A phenylalanine in a short loop, with more aromatic rings nearby, marks the site of interest on our target, the antirestriction protein ArdA from Enterococcus. Our binder is a helical minibinder of 66 residues.

Target sequence: MNREVRLYLANAKEYNQGKRISKWFDLPIAKEKIFGELEIQEGDFQEECLLLAYESPFKITTDNSLKELNYLAEKLKSLPNWIVNNFESLAEGKEEDFLIEVLFSDGACFQKIEEVNDYTSLGKFLVKKHFSSVISCGFSPFLESFFDYQSFAKECNDWSFEGENYYFIDGMCIQFNQSRLM

Starting binder: NPSIKNQSDEQYEKMLETFLSAPKEPVSEKMRKYFIKYLKKALEIFKEEGFSEAAIKLLEEIIKNP

Here is the predicted structure of the unmutated complex.
């Protein structure tokens, strides 16, 4: 996934009069710099600038404010590489606006789970995480003989148990937690 | 593990008593069904492997109110 947010903007007033004053801008950027480059004296960004094109991993419309786009551009630059490099897989089956939601939550919906490397270790992790009384009572060794941790973990993923899903990507286990979006 | 019963009857009874008396966590109906399924498997093994009658009764009580 590309981390760049670029806007091709024109001076709307001059453009409507047939005069092309337009340039590419890399976000984040101050409004004053855009206005200076486009020969705009003052006004509202959305009224004074015409959006002719853009390059961005998320959809941009004329309804987006510059402040909003600068915020998203900064968040996109700070998003961890292990999310960015795997985003196509992590976003599979998600809504069109999923990246924007991830950026507004600072990627908090994704966490690496270091101790998990297969479905069996995932199953043990899930028991430890969600059934603390089972662990605290010493019931875990009892389960070792009878409990199919692998099948349990796979079914938890199928159900999205507690709003969670787990991905094995690039030798990592990545947790997605729906409740940590927005 | 070559033997499923690898601890004393008293150790199993204590573990089961502790689990039975512990506060129950709120879990989904699907999750409860998973635990009941595996506890029933364990009960069959307890009966076959000569676990104490006290341990069997404790496990039966846990299955009734997991």
């Amino acid at each position: 996934m590309n981390r760049e947010v670029r806007l091709y903007l024109a001076n709307a007033k001059e453009y409507n009069q047939g005069k092309r004053i337009s340039k590419w801008f890399d976000l984040p950027i101050a409004k004053e710099k855009i206005f200076g480059e486009l020969e705009i004296q003052e006004g509202d960004f959305q009224e004074e600038c015409l959006l002719l094109a853009y390059e961005s991993p998320f959809k941009i419309t004329t309804d987006n404010s510059l402040k909003e786009l600068n915020y998203l551009a900064e968040k996109l630059k700070s998003l961890p590489n292990w999310i960015v490099n795997n985003f196509e897989s992590l976003a599979e089956g998600k809504e069109e606006d999923f990246l924007i939601e991830v950026l507004f939550s600072d990627g908090a919906c994704f966490q690496k789970i270091e101790e998990v490397n297969d479905y069996t270790s995932l199953g043990k992790f899930l028991v430890k995480k969600h059934f603390s009384s089972v662990i605290s009572c010493g019931f875990s060794p009892f389960l070792e003989s009878f409990f199919d941790y692998q099948s349990f973990a796979k079914e938890c993923n199928d159900w999205s148990f507690e709003g969670e899903n787990y991905y094995f990507i690039d030798g990592m286990c990545i947790q997605f937690n729906q409740s940590r979006l927005m | 593990n070559p033997s499923i019963k690898n601890q004393s009857d008293e150790q199993y009874e204590k573990m089961l008593e502790t689990f039975l008396s512990a506060p129950k966590e709120p879990v989904s109906e699907k999750m409860r069904k998973y635990f009941i399924k595996y506890l029933k498997k364990a009960l069959e093994i307890f009966k076959e492997e000569g676990f104490s009658e006290a341990a069997i009764k404790l496990l039966e009580e846990i299955i009734k109110n997991p």

Every structure and binding change here comes from computation, with nothing measured at the bench. Each variant is made from, and compared with, the incumbent, meaning the best design so far. Mutations are always in the binder, and residues numbered above 100 belong to the target.

## Variant 1: I45L and F46M

Q: In the binder's third helix, Ile45 rests on target Phe146, and Phe46 on Phe142. True or false: I45L with F46M is predicted to favor binding.

A: True. Leu45 and Met46 keep the same partners, and binder Ile4 gains contact with Ser145. The new shapes may suit the rings better, though neither mutation can be credited alone. This becomes the incumbent.

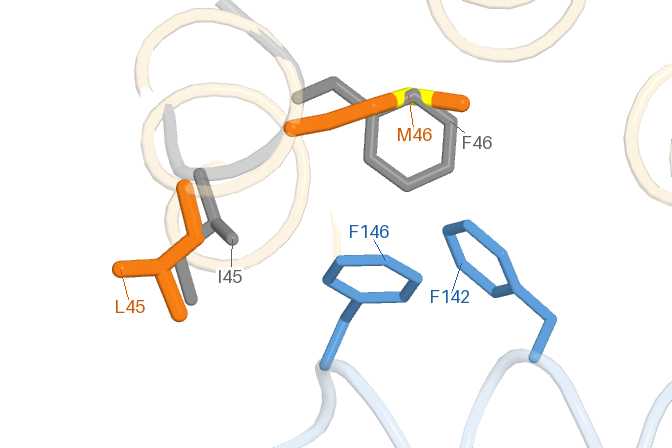
I45L and F46M beside Phe142 and Phe146, with old side chains gray, new ones orange and target residues blue. Only one of the repeated predictions is pictured each time, with dashes for its possible hydrogen bonds; the text counts only contacts that most of the models share.

## Variant 2: M31R

Q: Met31, early in the third helix, touches target His130, Phe131, Cys156, Phe161 and Glu162. Is the M31R variant predicted to bind less or more avidly than the incumbent?

A: Far more avidly. Arg31 still lies against Cys156 and Phe161, and adds a hydrogen bond to His130 and a salt bridge to Glu164. Its long stem and charged tip seem to suit this partly oily, partly polar spot, despite the positive Lys129 nearby. M31R is carried forward.

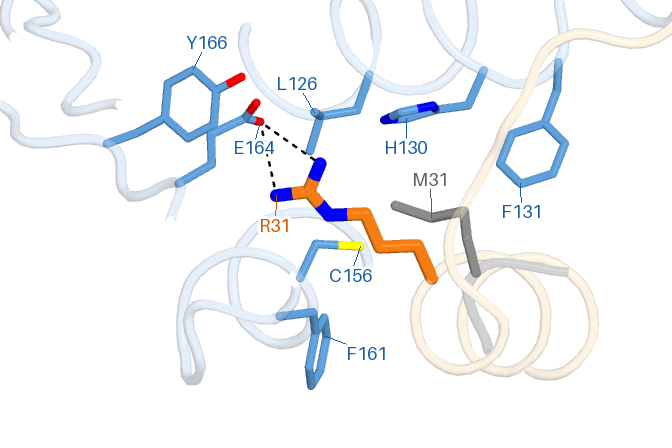
M31R among His130, Cys156, Phe161 and Glu164.

## Variant 3: N1T

Q: Asn1, at the binder's tip, only grazes target Ser145. Does N1T leave the predicted affinity intact?

A: No, it drops. Thr1 finds no lasting partner, but losing so faint a contact hardly explains the decline. Asn1 stays.

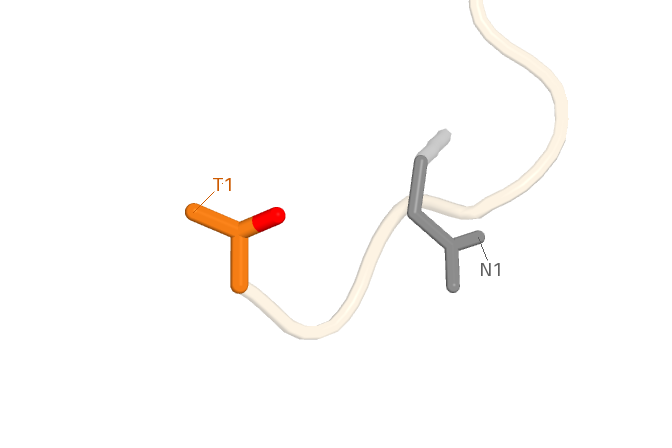
N1T, with no target residue close enough to draw.

## Variant 4: K30E and F51E

Q: Lys30 in the third helix leans on target Phe161, while Phe51 in the following loop meets Phe142 and Phe146. If we make K30E and F51E, do we lose predicted affinity?

A: No, it is roughly kept. Both glutamates retain those partners, and the backbone of binder Ser28 gains a hydrogen bond to Glu162 as Pro26 loses one to His130. Perhaps both positions are exposed enough to keep a charge in water. The incumbent stands.

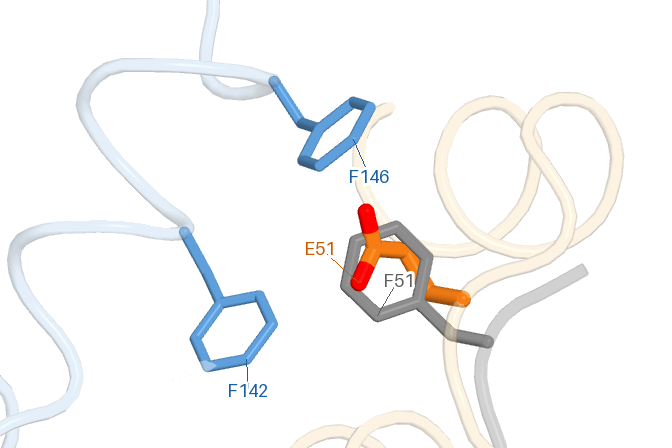
F51E beside Phe142 and Phe146.

## Variant 5: F19L and F35Y

Q: Phe19 in the second helix covers target Ser133, Val134 and Cys137. Phe35 in the third sits among Val127, Phe131, Val134, Phe147 and Phe152. Would F19L with F35Y be worth keeping for binding purposes?

A: No, predicted binding declines sharply, and the binder cannot be placed reliably. Tyrosine may push a hydroxyl into an oily pocket, or leucine may cover too little surface. Either or both could be responsible, and neither is kept.

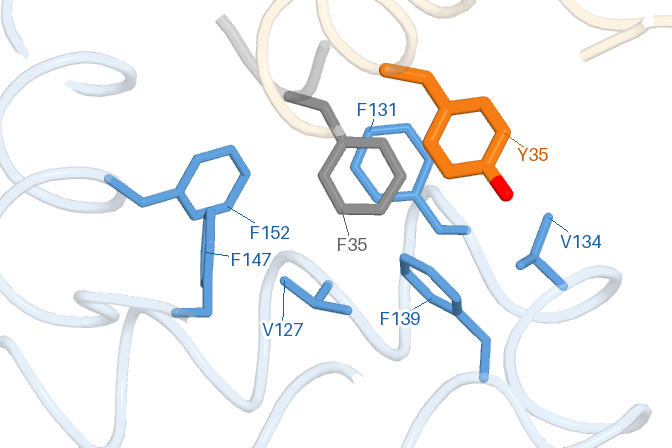
F35Y amid Val127, Phe131, Val134, Phe147 and Phe152.

## Variant 6: F35I and L58V

Q: Phe35 occupies that same pocket, and Leu58 in the fourth helix touches target Phe139. True or false: F35I with L58V is predicted to favor binding.

A: False; it is essentially unaffected. Ile35 no longer reaches the two valines but keeps Phe131, Phe147 and Phe152, and Val58 still meets Phe139. Smaller nonpolar side chains apparently suffice. The incumbent remains.

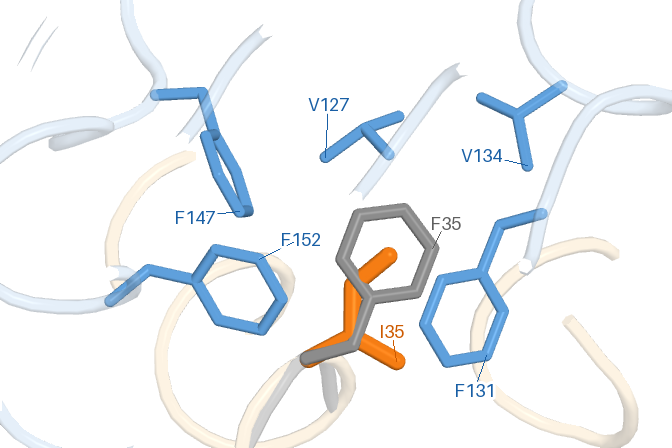
F35I near Phe131, Phe147 and Phe152.

## Variant 7: E25P and R31I

Q: Glu25, in the loop before the third helix, touches target His130 and hydrogen-bonds to the side chain and backbone of Ser132. Arg31 bonds with His130 and Glu164. Is the variant with E25P and R31I predicted to bind less or more avidly?

A: Far less avidly. The binder shifts, Pro25 merely brushes Ser133 and Val134, and Ile31 lies on Phe131 and Phe161. Losing polar bonds at both positions is the likely cost, though we cannot apportion it. Both mutations are dropped.

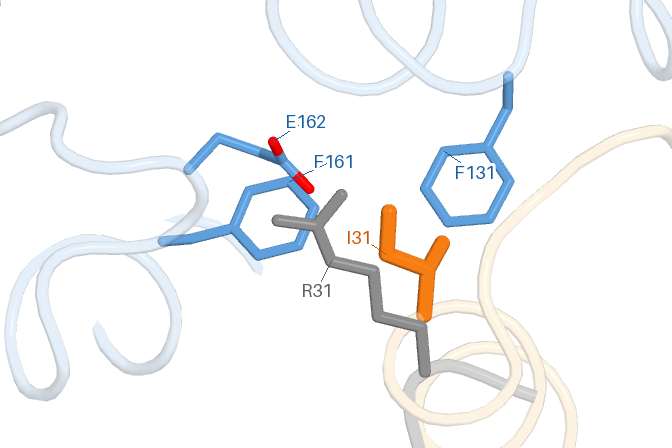
R31I beside Phe131, Phe161 and Glu162.

## Variant 8: A22K and A42V

Q: Ala22 in a loop touches target Ser133, and Ala42 in the third helix touches Phe146. Do A22K and A42V leave the predicted affinity intact?

A: Yes, it is about the same. Lys22 stays against Ser133, while Val42 reaches Phe147 as well as Phe146. There seems to be room for extra bulk but little reward, so the alanines stay.

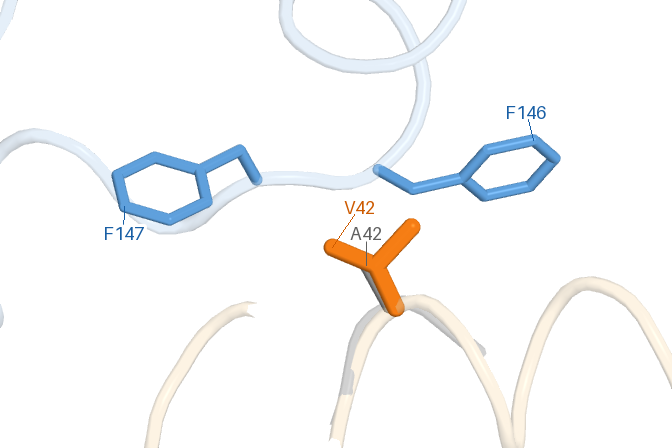
A42V beside Phe146 and Phe147.

## Variant 9: V27I and F35R

Q: Val27 in a loop rests on target His130 and Phe131, and Phe35 fills its nonpolar pocket. If we make V27I and F35R, do we lose predicted affinity?

A: Yes, it falls steeply, and no trustworthy placement emerges. Burying a charge among rings and valines is the likelier cause, although V27I is not tested alone. We keep the incumbent.

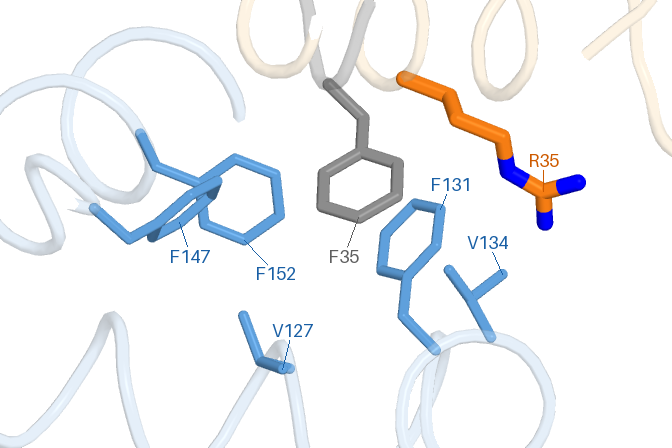
F35R amid Val127, Phe131, Val134, Phe147 and Phe152.

## Variant 10: I4E

Q: Ile4 in the first helix lies on target Pro141 and Phe142. Would I4E be worth keeping for binding purposes?

A: Not especially; predicted binding barely changes. Glu4 keeps Phe142 and trades Pro141 for a hydrogen bond to Ser145, perhaps an even exchange. Ile4 remains.

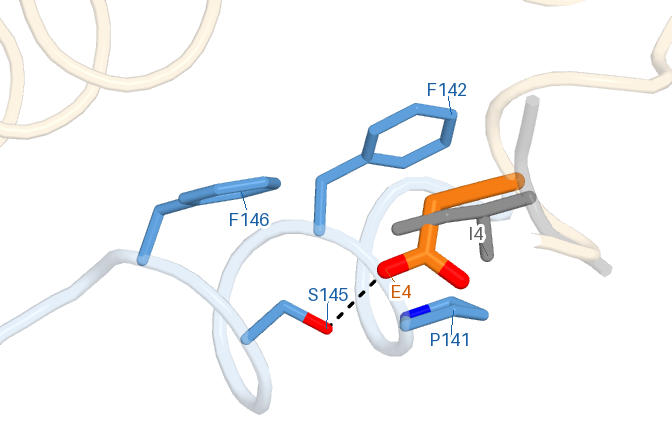
I4E near Pro141, Phe142 and Ser145.

## Variant 11: F51I

Q: Phe51 lies against target Phe142 and Phe146. True or false: F51I is predicted to favor binding.

A: False; it stays about level. Ile51 touches both rings, suggesting this position need not be aromatic itself. The incumbent holds.

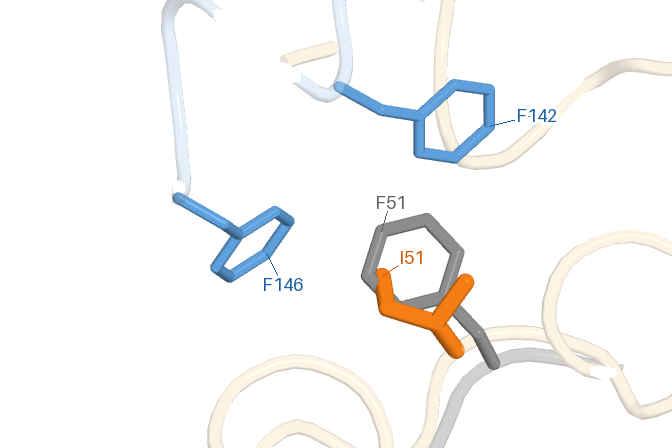
F51I beside Phe142 and Phe146.

## Variant 12: R32K and F35M

Q: Arg32 in the third helix skims target Phe131, while Phe35 sits in its pocket. Is the variant with R32K and F35M predicted to bind less or more avidly?

A: About equally avidly. Lys32 is just as peripheral, and Met35 keeps every pocket partner except Val134. Both tolerated replacements at 35 are nonpolar, which suggests oiliness matters more than a ring. Neither mutation is adopted.

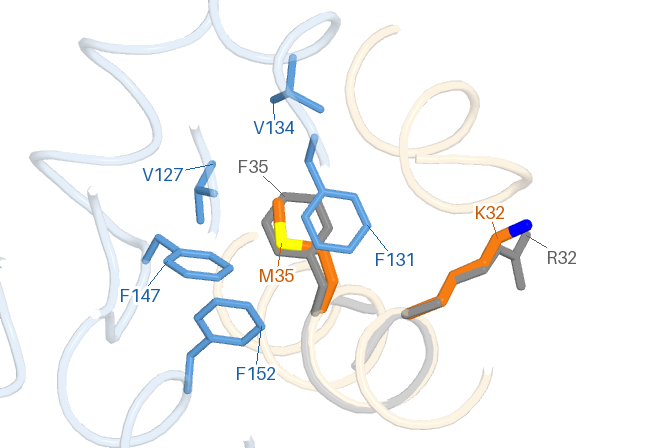
R32K and F35M, with Val127, Phe131, Phe147 and Phe152.

## Variant 13: R32E and M46I

Q: Arg32 hardly reaches the target at Phe131, and Met46 touches Phe142 and Phe146. Do R32E and M46I leave the predicted affinity intact?

A: Yes, essentially. Glu32 settles against Phe131, and Ile46 keeps both rings. The sign of the charge at 32 appears to matter little. The incumbent is unchanged.

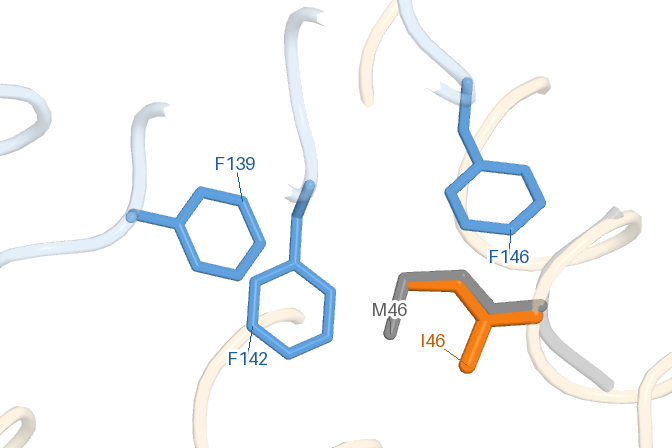
M46I near Phe139, Phe142 and Phe146.

## Variant 14: I4M

Q: Ile4 again starts against target Pro141 and Phe142. If we make I4M, do we lose predicted affinity?

A: No, it is about the same. Met4 touches both partners, so one oily side chain seems to stand in for another. Ile4 stays.

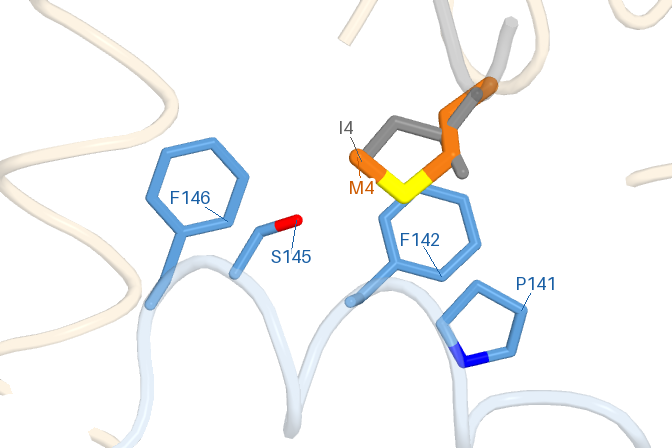
I4M beside Pro141 and Phe142.

## Variant 15: I4M and E25R

Q: Ile4 meets target Pro141 and Phe142, while Glu25 touches His130 and bonds to Ser132. Would I4M with E25R be worth keeping for binding purposes?

A: Not especially; predicted binding hardly moves. Met4 behaves as before, and Arg25 gives up His130 and the backbone bond but still hydrogen-bonds to Ser132. A serine hydroxyl can both donate and accept, which may explain why either charge serves. The incumbent stands.

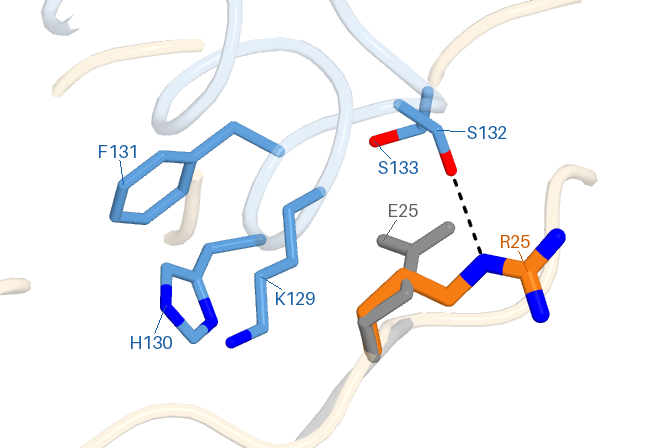
E25R near His130, Ser132 and Ser133.

## Variant 16: F51M

Q: Phe51 sits on target Phe142 and Phe146. True or false: F51M is predicted to favor binding.

A: False; it is practically unaffected. Met51 keeps both contacts, as glutamate and isoleucine do, so this position looks permissive. The mutation is not adopted.

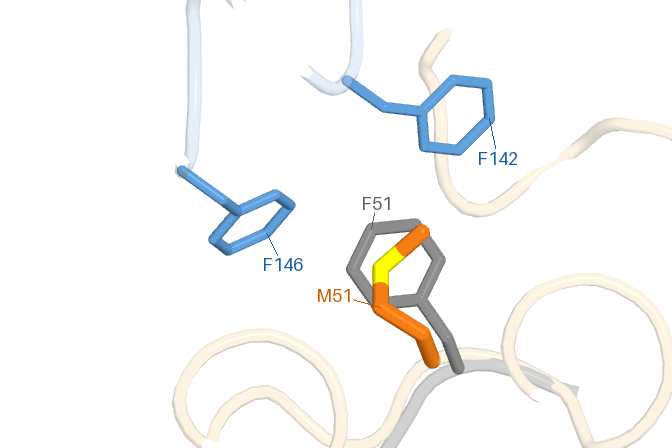
F51M beside Phe142 and Phe146.

## What ArdA wants from a binder

The best design is variant 2, carrying I45L, F46M and M31R. It is predicted to bind far better than the start, with a confidently modelled interface.

Final binder: NPSIKNQSDEQYEKMLETFLSAPKEPVSEKRRKYFIKYLKKALELMKEEGFSEAAIKLLEEIIKNP

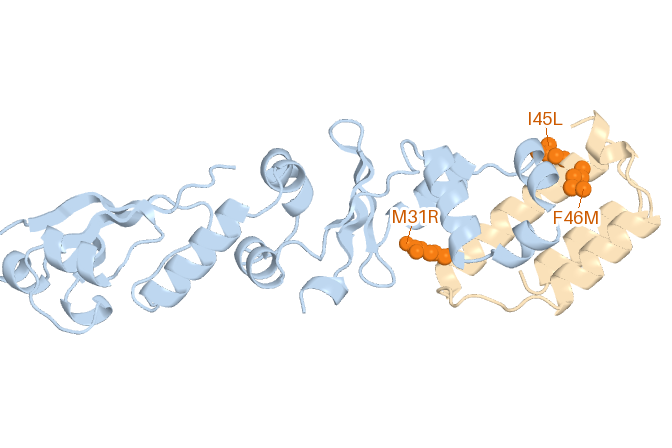
The final complex, with the target pale blue, the binder pale orange and side chains that differ from the start as orange spheres.

The predictions favor a broad nonpolar face with polar anchors beside it. The clearest preference is for arginine at binder position 31, reaching target His130 and Glu164. Position 35 appears to need a nonpolar side chain, such as phenylalanine, isoleucine or methionine, against Phe131, Phe147 and Phe152. Leucine at 45 with methionine or isoleucine at 46 suits Phe142 and Phe146. At 25, a side chain that can hydrogen-bond to Ser132 looks sensible, whatever its charge.

Binder positions 4, 22, 30, 32 and 51 tolerate the replacements tried, as do 42 and 58 with valine. The predictions disfavor N1T, for unclear reasons. They also argue against tyrosine or arginine at 35, shrinking Phe19, and stripping the polar groups from 25 and 31, though each of these warnings rests on paired mutations.